User: The target is glutaredoxin MT3292 from Actinomycetes: MGEREVVVYWRPGCPFCWRLRTGLRRRGLPTKEVNIWSDPDAAAVVRSVAGGHETVPTVVVGDLAMVNPTAGQVVNAVRAHAPELLARSSNGGWWTVLRSRLGAR

The starting nanobody, numbered sequentially along its chain, is: QVQLVETGGGLVQPGGSLRLSCTASGFKLYRYISTWYRQAPGKQRELVAVILGEDGKTNYTDSVRGRFTISRDNTKNMVYLQMNSLKPEDTAVYYCNVVHSKSWGQGTQVTVSS

In silico complex, binder last:
């Protein structure tokens, strides 16, 4: 619990989930992926932040929940709320270049 | 050594009130989305209430909406559940947690009985 994470709630067969996970992977952002079909507590959390529905993908970063965000929206939220995750994931030229192009602060 | 400790449970009559408290050690609750769950004997654990950190927005399961209020005191690193108009079906062990934590405290027993 000492480190914050980008938590991505997903389910099998979800095309929006694949799109988001691919987009985050391309940007080198480390995430923890949680399959809500195998985790009833997680499914309940998604329902609580998504208007009673199990809308996925849903992303939690620390104290922020985002329903069906784009990869760009997730990166912007990480920059604002947990910028250490951008620095920690950057151990090569690719991530450093991505941070510069996205206006990392 | 992350720990969550729930307190404030007890025996009350229908229509009564209780205030549950959640204290965390090893991390700051306001950095996470805080939750209350409950589990009655023989039932699956169910989410009762959630409070988001940034804007303080709250949500509740339908069976407690209007009767329970989740709140937070960041200076004391505490989250509360104010439970009013209690009913026998609210009888359960209540647990606090934060989103994505797999660690559960012992919970606090709430019993609503005449």
């Amino acid at each position: 619990m000492g480190e914050r994470e980008v938590v991505v709630y997903w389910r099998p067969g979800c095309p929006f989930c694949w799109r988001l996970r691919t987009g985050l992977r391309r940007r080198g952002l480390p995430t923890k992926e949680v399959n809500i079909w195998s985790d009833p507590d997680a499914a309940a959390v998604v329902r609580s932040v998504a208007g009673g529905h199990e809308t996925v993908p849903t992303v939690v970063v620390g104290d922020l929940a985002m329903v069906n965000p784009t990869a760009g929206q997730v990166v912007n939220a990480v920059r604002a709320h947990a910028p250490e995750l951008l620095a920690r994931s950057s151990n090569g030229g690719w991530w450093t270049v991505l941070r510069s192009r996205l206006g990392a602060r | 050594q992350v720990q969550l400790v729930e307190t404030g449970g007890g025996l009350v009559q229908p229509g009564g009130s209780l205030r549950l408290s959640c204290t965390a050690s090893g991390f700051k609750l306001y950095r996470y989305i805080s939750t209350w769950y409950r589990q009655a004997p023989g039932k699956q654990r169910e989410l009762v209430a959630v409070i988001l950190g940034e804007d303080g927005k709250t949500n509740y399961t339908d069976s407690v909406r209007g009767r329970f209020t989740i709140s937070r005191d960041n200076t004391k690193n505490m989250v509360y559940l104010q439970m009013n108009s209690l009913k026998p079906e609210d009888t359960a062990v209540y647990y606090c947690n934060v989103v994505h934590s797999k660690s559960w405290g012992q919970g606090t027993q709430v019993t609503v009985s005449s």

Model: All structures and effects of edits discussed here are computed predictions, not measurements.

User: What does G53S do to the nanobody?

Model: Gly53 in CDR2 shares a backbone-to-backbone hydrogen bond with target Asp63. The serine variant ranks worse and has no reliable binding pose. Glycine may allow a close approach or backbone shape that a side chain hinders.

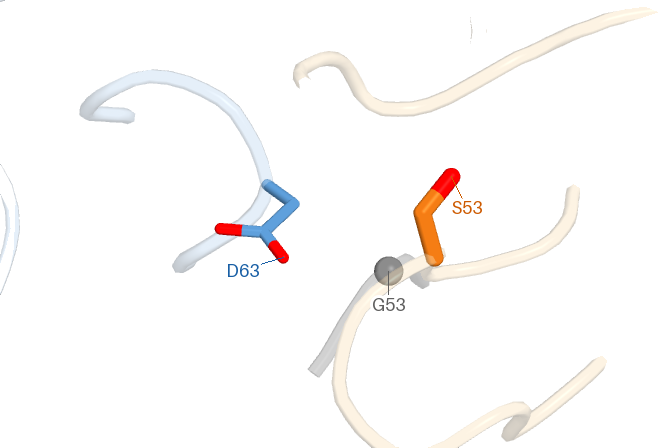
G53S beside target Asp63, with the old residue gray, the new one orange and the target blue. Each close-up shows one of several predicted models, with close polar atoms joined by dashes; the text goes by what most predictions agree on, which may be fewer bonds.

User: And G53H?

Model: This replaces the same glycine beside target Asp63. It also underperforms in silico, with no dependable pose. That both a small and a large side chain do poorly suggests little room here.

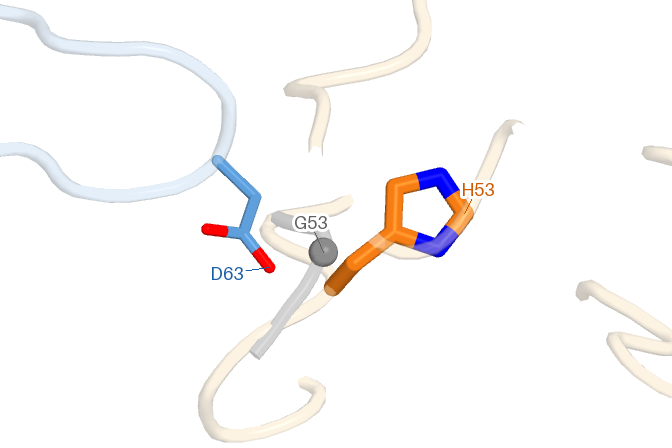
G53H beside target Asp63.

User: What about Y32M?

Model: Tyr32 in CDR1 lies against target Arg4. Methionine ranks worse, leaving the binding geometry uncertain. A flexible chain may support the arginine less well than a flat aromatic ring.

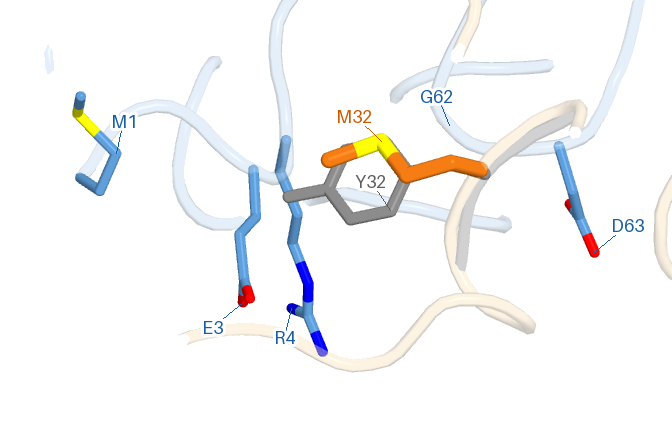
Y32M with target Met1, Arg4 and Asp63.

User: How does V98A fare?

Model: Val98 in CDR3 has no consistent target contact. Alanine is expected to reduce affinity, and no clear pose emerges. Contacts don't explain this, though valine may help shape the loop.

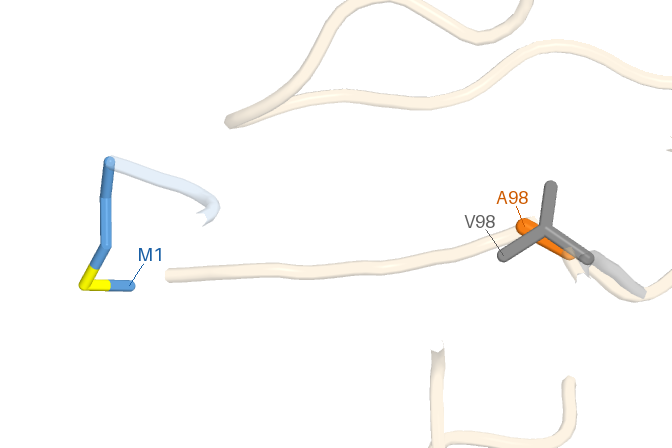
V98A near target Met1.

User: And E54N?

Model: Glu54 in CDR2 hydrogen-bonds to target Asp63 through its backbone. The variant ranks about the same, so the starting design remains the parent sequence. Asparagine keeps the bond, probably because it needs no particular side chain.

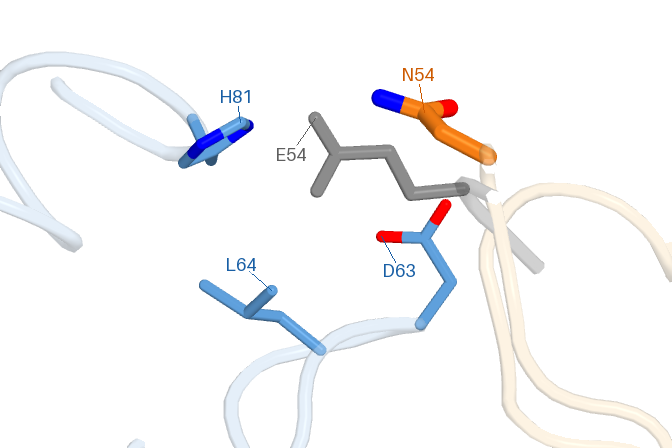
E54N with target Asp63, Leu64 and His81.

User: What happens with H100Q?

Model: His100 in CDR3 rests on Val7, in a target strand. Glutamine ranks far better and enters the parent sequence. It lies against target Met1, Arg4 and Glu5, hydrogen-bonding to the backbones of Glu3 and Glu5 and to the Glu5 side chain. Its own backbone bonds to target Lys32. A flexible amide that both donates and accepts hydrogen bonds seems well suited to the target's N-terminal loop.

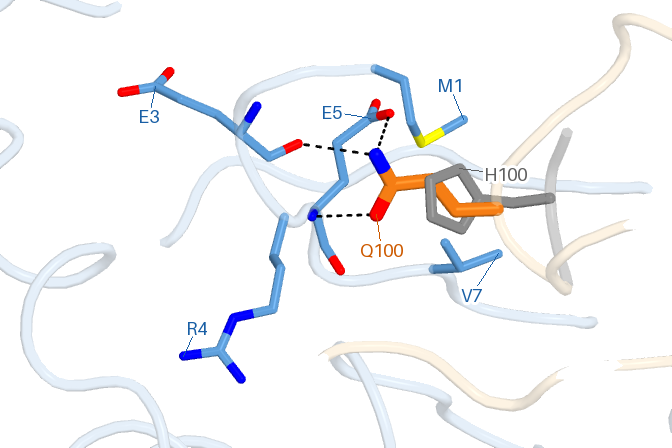
H100Q with target Met1, Glu3, Arg4, Glu5 and Val7.

User: What about E54K+D55E?

Model: In CDR2, Glu54 now only grazes target Asp63, and Asp55 has no regular partner on the target. The pair outperforms the parent sequence in silico and is carried forward. Lys54 still only grazes Asp63, and Glu55 gains no contact. Less negative charge near that aspartate might help, but neither edit can be credited alone.

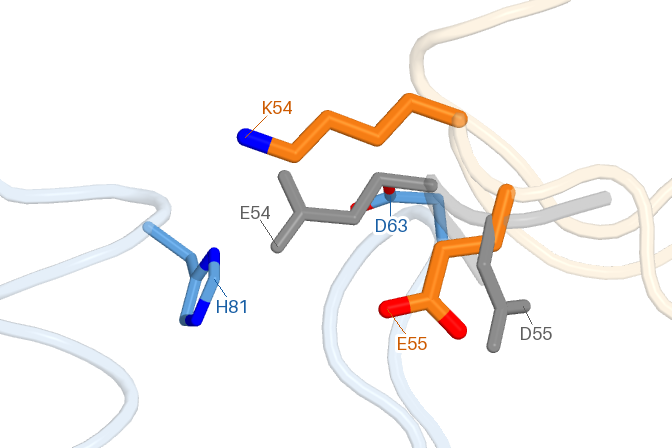
E54K+D55E with target Asp63 and His81.

User: And V50L?

Model: Val50 in CDR2 sits against Ser48, in a target helix. Leucine is expected to enhance affinity and joins the parent sequence. It keeps that contact, while binder Trp104 now meets target Asp41. The gain may reflect a small adjustment in how the nanobody sits along the helix.

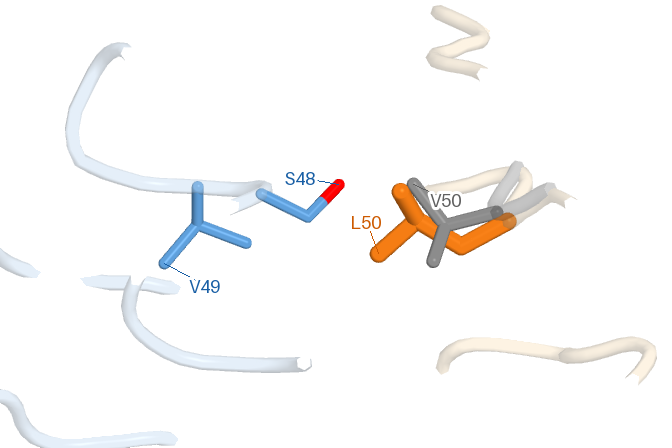
V50L with target Ser48 and Val49.

User: What does R31G+K102T do?

Model: Arg31 in CDR1 forms a salt bridge with target Glu84, bonds backbone to backbone with Asp63, and leans on Arg4 despite their like charges. Lys102 in CDR3 pairs with target Asp39. The variant ranks worse. Gly31 keeps only the backbone bond, and Thr102 just brushes target Lys32. Losing the salt bridges probably outweighs any relief from repulsion.

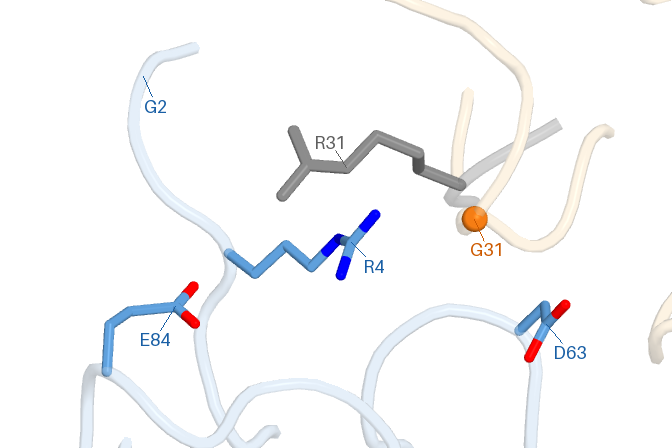
R31G with target Arg4, Asp63 and Glu84.

User: How about V98W+Q100L?

Model: Binder Val98 lightly touches target Met1, while Gln100 hydrogen-bonds to target Glu3, Glu5 and Lys32. This variant ranks far worse. Trp98 finds no lasting contact, and Leu100 rests on target Glu5, Val7 and Lys32 without hydrogen bonds. Binder Arg31, Gln44 and Val99 also lose target Glu84, Pro40 and Val60, respectively. The missing amide is a plausible cause, but bulky tryptophan could also distort CDR3.

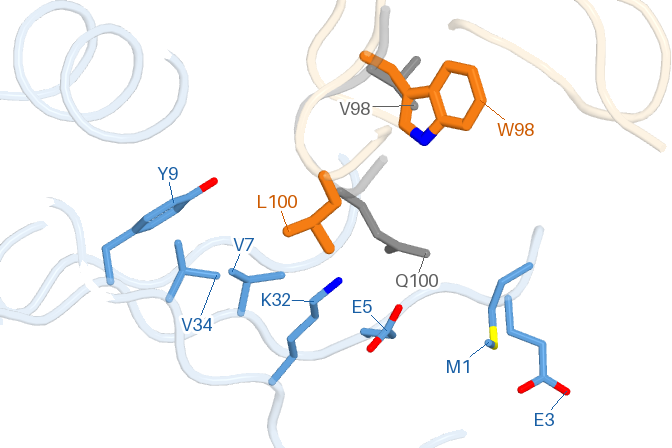
V98W+Q100L with target Met1, Glu5, Val7 and Lys32.

User: And L50T+L52N?

Model: In CDR2, Leu50 contacts target Ser48, and Leu52 skims target Asp63 and Ala65. The ranking is essentially unchanged, and the parent sequence stays. Thr50 and Asn52 only graze Ser48 and Asp63, respectively. Binder Ile33 loses target Val60, binder Gly53 loses its bond to Asp63, and binder Tyr32 shifts its hydrogen bond from target Gly2 to Met1. Leucine is apparently not essential at either position, though the contacts don't explain why these losses are tolerated.

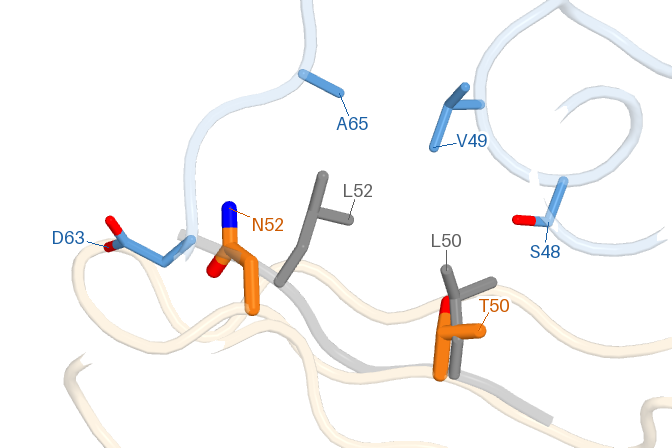
L50T+L52N with target Ser48, Asp63 and Ala65.

User: What about L50G+L52D?

Model: The same leucines change, one against target Ser48 and the other near Asp63 and Ala65. The variant underperforms badly in silico and cannot be placed reliably. Glycine removes the side chain facing the helix, while aspartate may repel target Asp63. Either or both could be responsible.

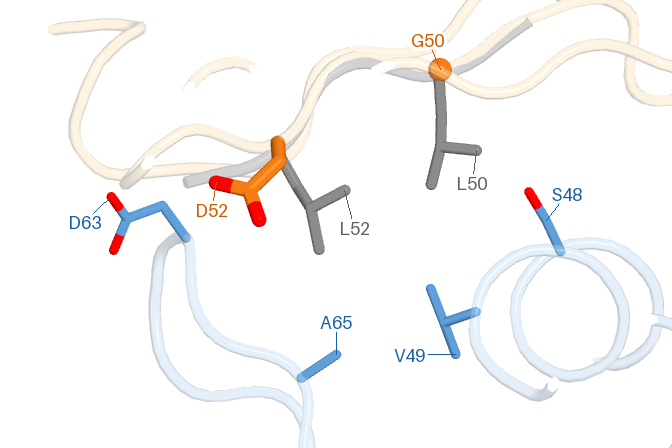
L50G+L52D overlaid on the parent's pose, with target Ser48, Asp63 and Ala65.

User: How does R31S+Y32Q fare?

Model: Binder Arg31 engages target Arg4, Asp63 and Glu84. Its neighbor Tyr32 lies against target Met1 and Arg4 and hydrogen-bonds to the Gly2 backbone. The edits are expected to reduce affinity sharply. Ser31 retains only the backbone bond to Asp63, and Gln32 makes just glancing contacts. Binder Ile33 loses its bond to target Gly62, and binder Gln44 and Gln100 lose target Pro40 and Arg4, respectively. The original pair probably helps hold the target's N-terminal loop, with effects beyond CDR1.

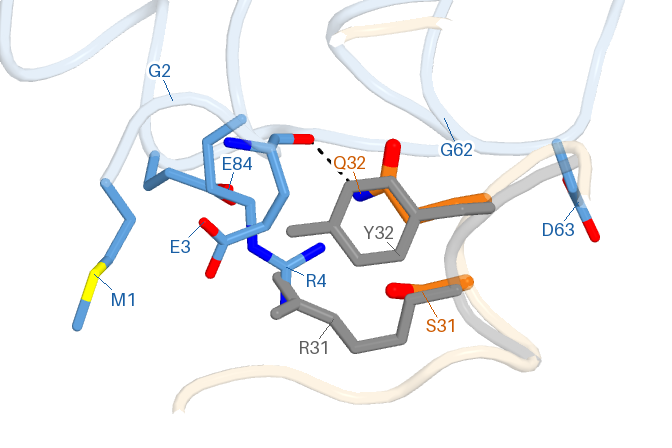
R31S+Y32Q with target Met1, Gly2, Arg4, Asp63 and Glu84.

User: And I33A+G53K?

Model: Ile33 in CDR1 nestles against target Val60 and Asp63 and bonds backbone to backbone with Gly62, as binder Gly53 does with Asp63. The variant ranks far worse, with no trustworthy pose. Alanine may give up hydrophobic packing while lysine crowds the target loop.

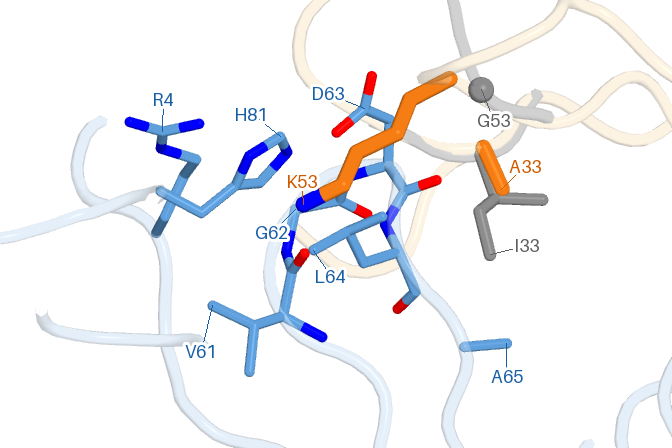
I33A+G53K overlaid on the parent's pose, with target Gly62, Asp63 and Leu64.

User: What does G53K do alone?

Model: Only the glycine bonded to target Asp63 changes. This too ranks far worse and lacks a reliable pose, so lysine is enough for a large drop. Its charge should suit the aspartate, yet it underperforms, as serine and histidine do. That points to limited space or a backbone shape that needs glycine.

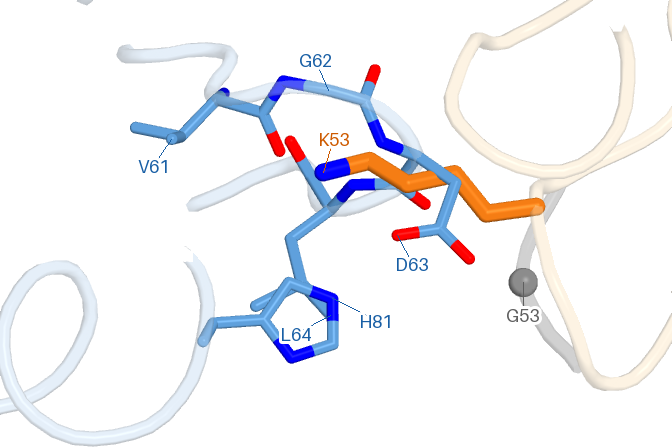
G53K overlaid on the parent's pose, with target Gly62, Asp63 and Leu64.

User: What about I33H+Q100D?

Model: Binder Ile33 covers target Val60 and Asp63, and Gln100 bonds to target Glu3, Glu5 and Lys32. Predicted affinity falls steeply, and the binding geometry is unresolved. Histidine may fit poorly against valine, while aspartate is shorter than glutamine and brings negative charge toward the glutamates. Their effects can't be separated.

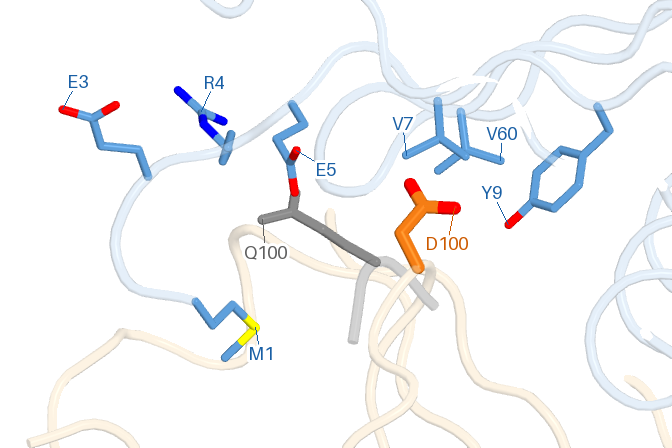
Q100D overlaid on the parent's pose, with target Glu3, Arg4 and Glu5.

User: And Y30D+V99I?

Model: Tyr30 in CDR1 brushes target Asp63, and Val99 in CDR3 sits against target Val45 and Val60. The variant ranks far worse. Asp30 and Ile99 keep the same partners, so the contacts offer no clear explanation. Repulsion from Asp63 or crowding among the valines is possible.

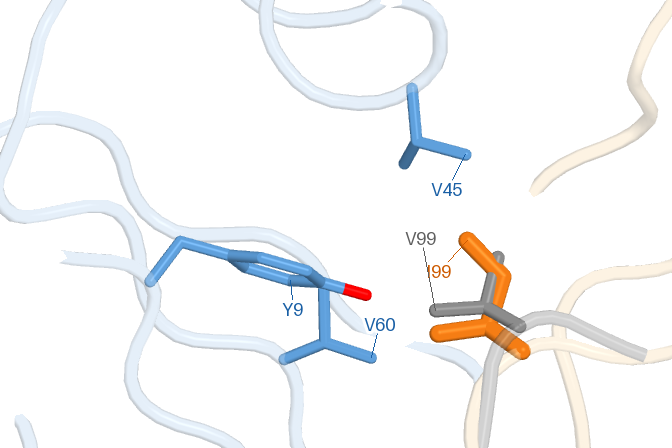
V99I with target Tyr9, Val45 and Val60.

User: Which design ranks best overall?

Model: It carries V50L+E54K+D55E+H100Q, ranks far better than the start, and has a confidently predicted interface.

Its sequence is: QVQLVETGGGLVQPGGSLRLSCTASGFKLYRYISTWYRQAPGKQRELVALILGKEGKTNYTDSVRGRFTISRDNTKNMVYLQMNSLKPEDTAVYYCNVVQSKSWGQGTQVTVSS

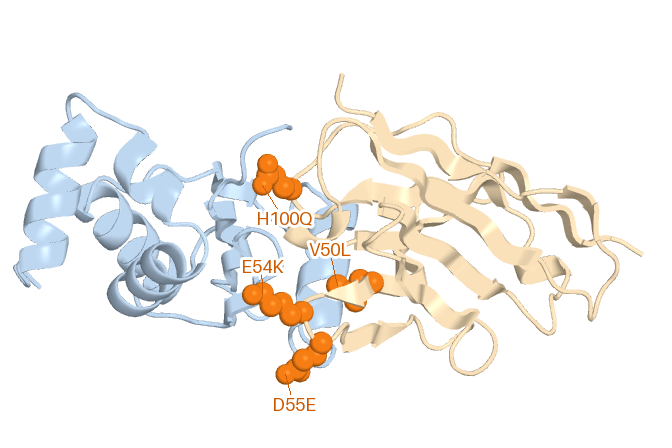
The final complex, with the target pale blue, the binder pale orange and the side chains that differ from the start as orange spheres.

User: What does this target want from a binder?

Model: The predictions favor glutamine at binder position 100, hydrogen-bonding to the target's N-terminal loop, with aromatic Tyr32 against the same stretch. At the target's Gly62 and Asp63, they favor backbone bonds from binder positions 31, 33 and 53, with glycine at 53. Hydrophobic Ile33 and Val99 on the binder cover target Val60, while its positively charged Arg31 and Lys102 pair with target Glu84 and Asp39.

Along the target helix, binder Leu50 is preferred to valine against Ser48, though threonine is tolerated alongside Asn52. Framework Tyr37, Arg45 and Trp104 meet target Asp41, but no variant tests them. Binder Lys54 and Glu55 are favored as a pair.

The predictions argue against adding a side chain at 53, putting methionine at 32 or shrinking Val98. Acidic residues at binder positions 30, 52 and 100, all near acidic target residues, also look unfavorable, although that evidence comes only from combined edits.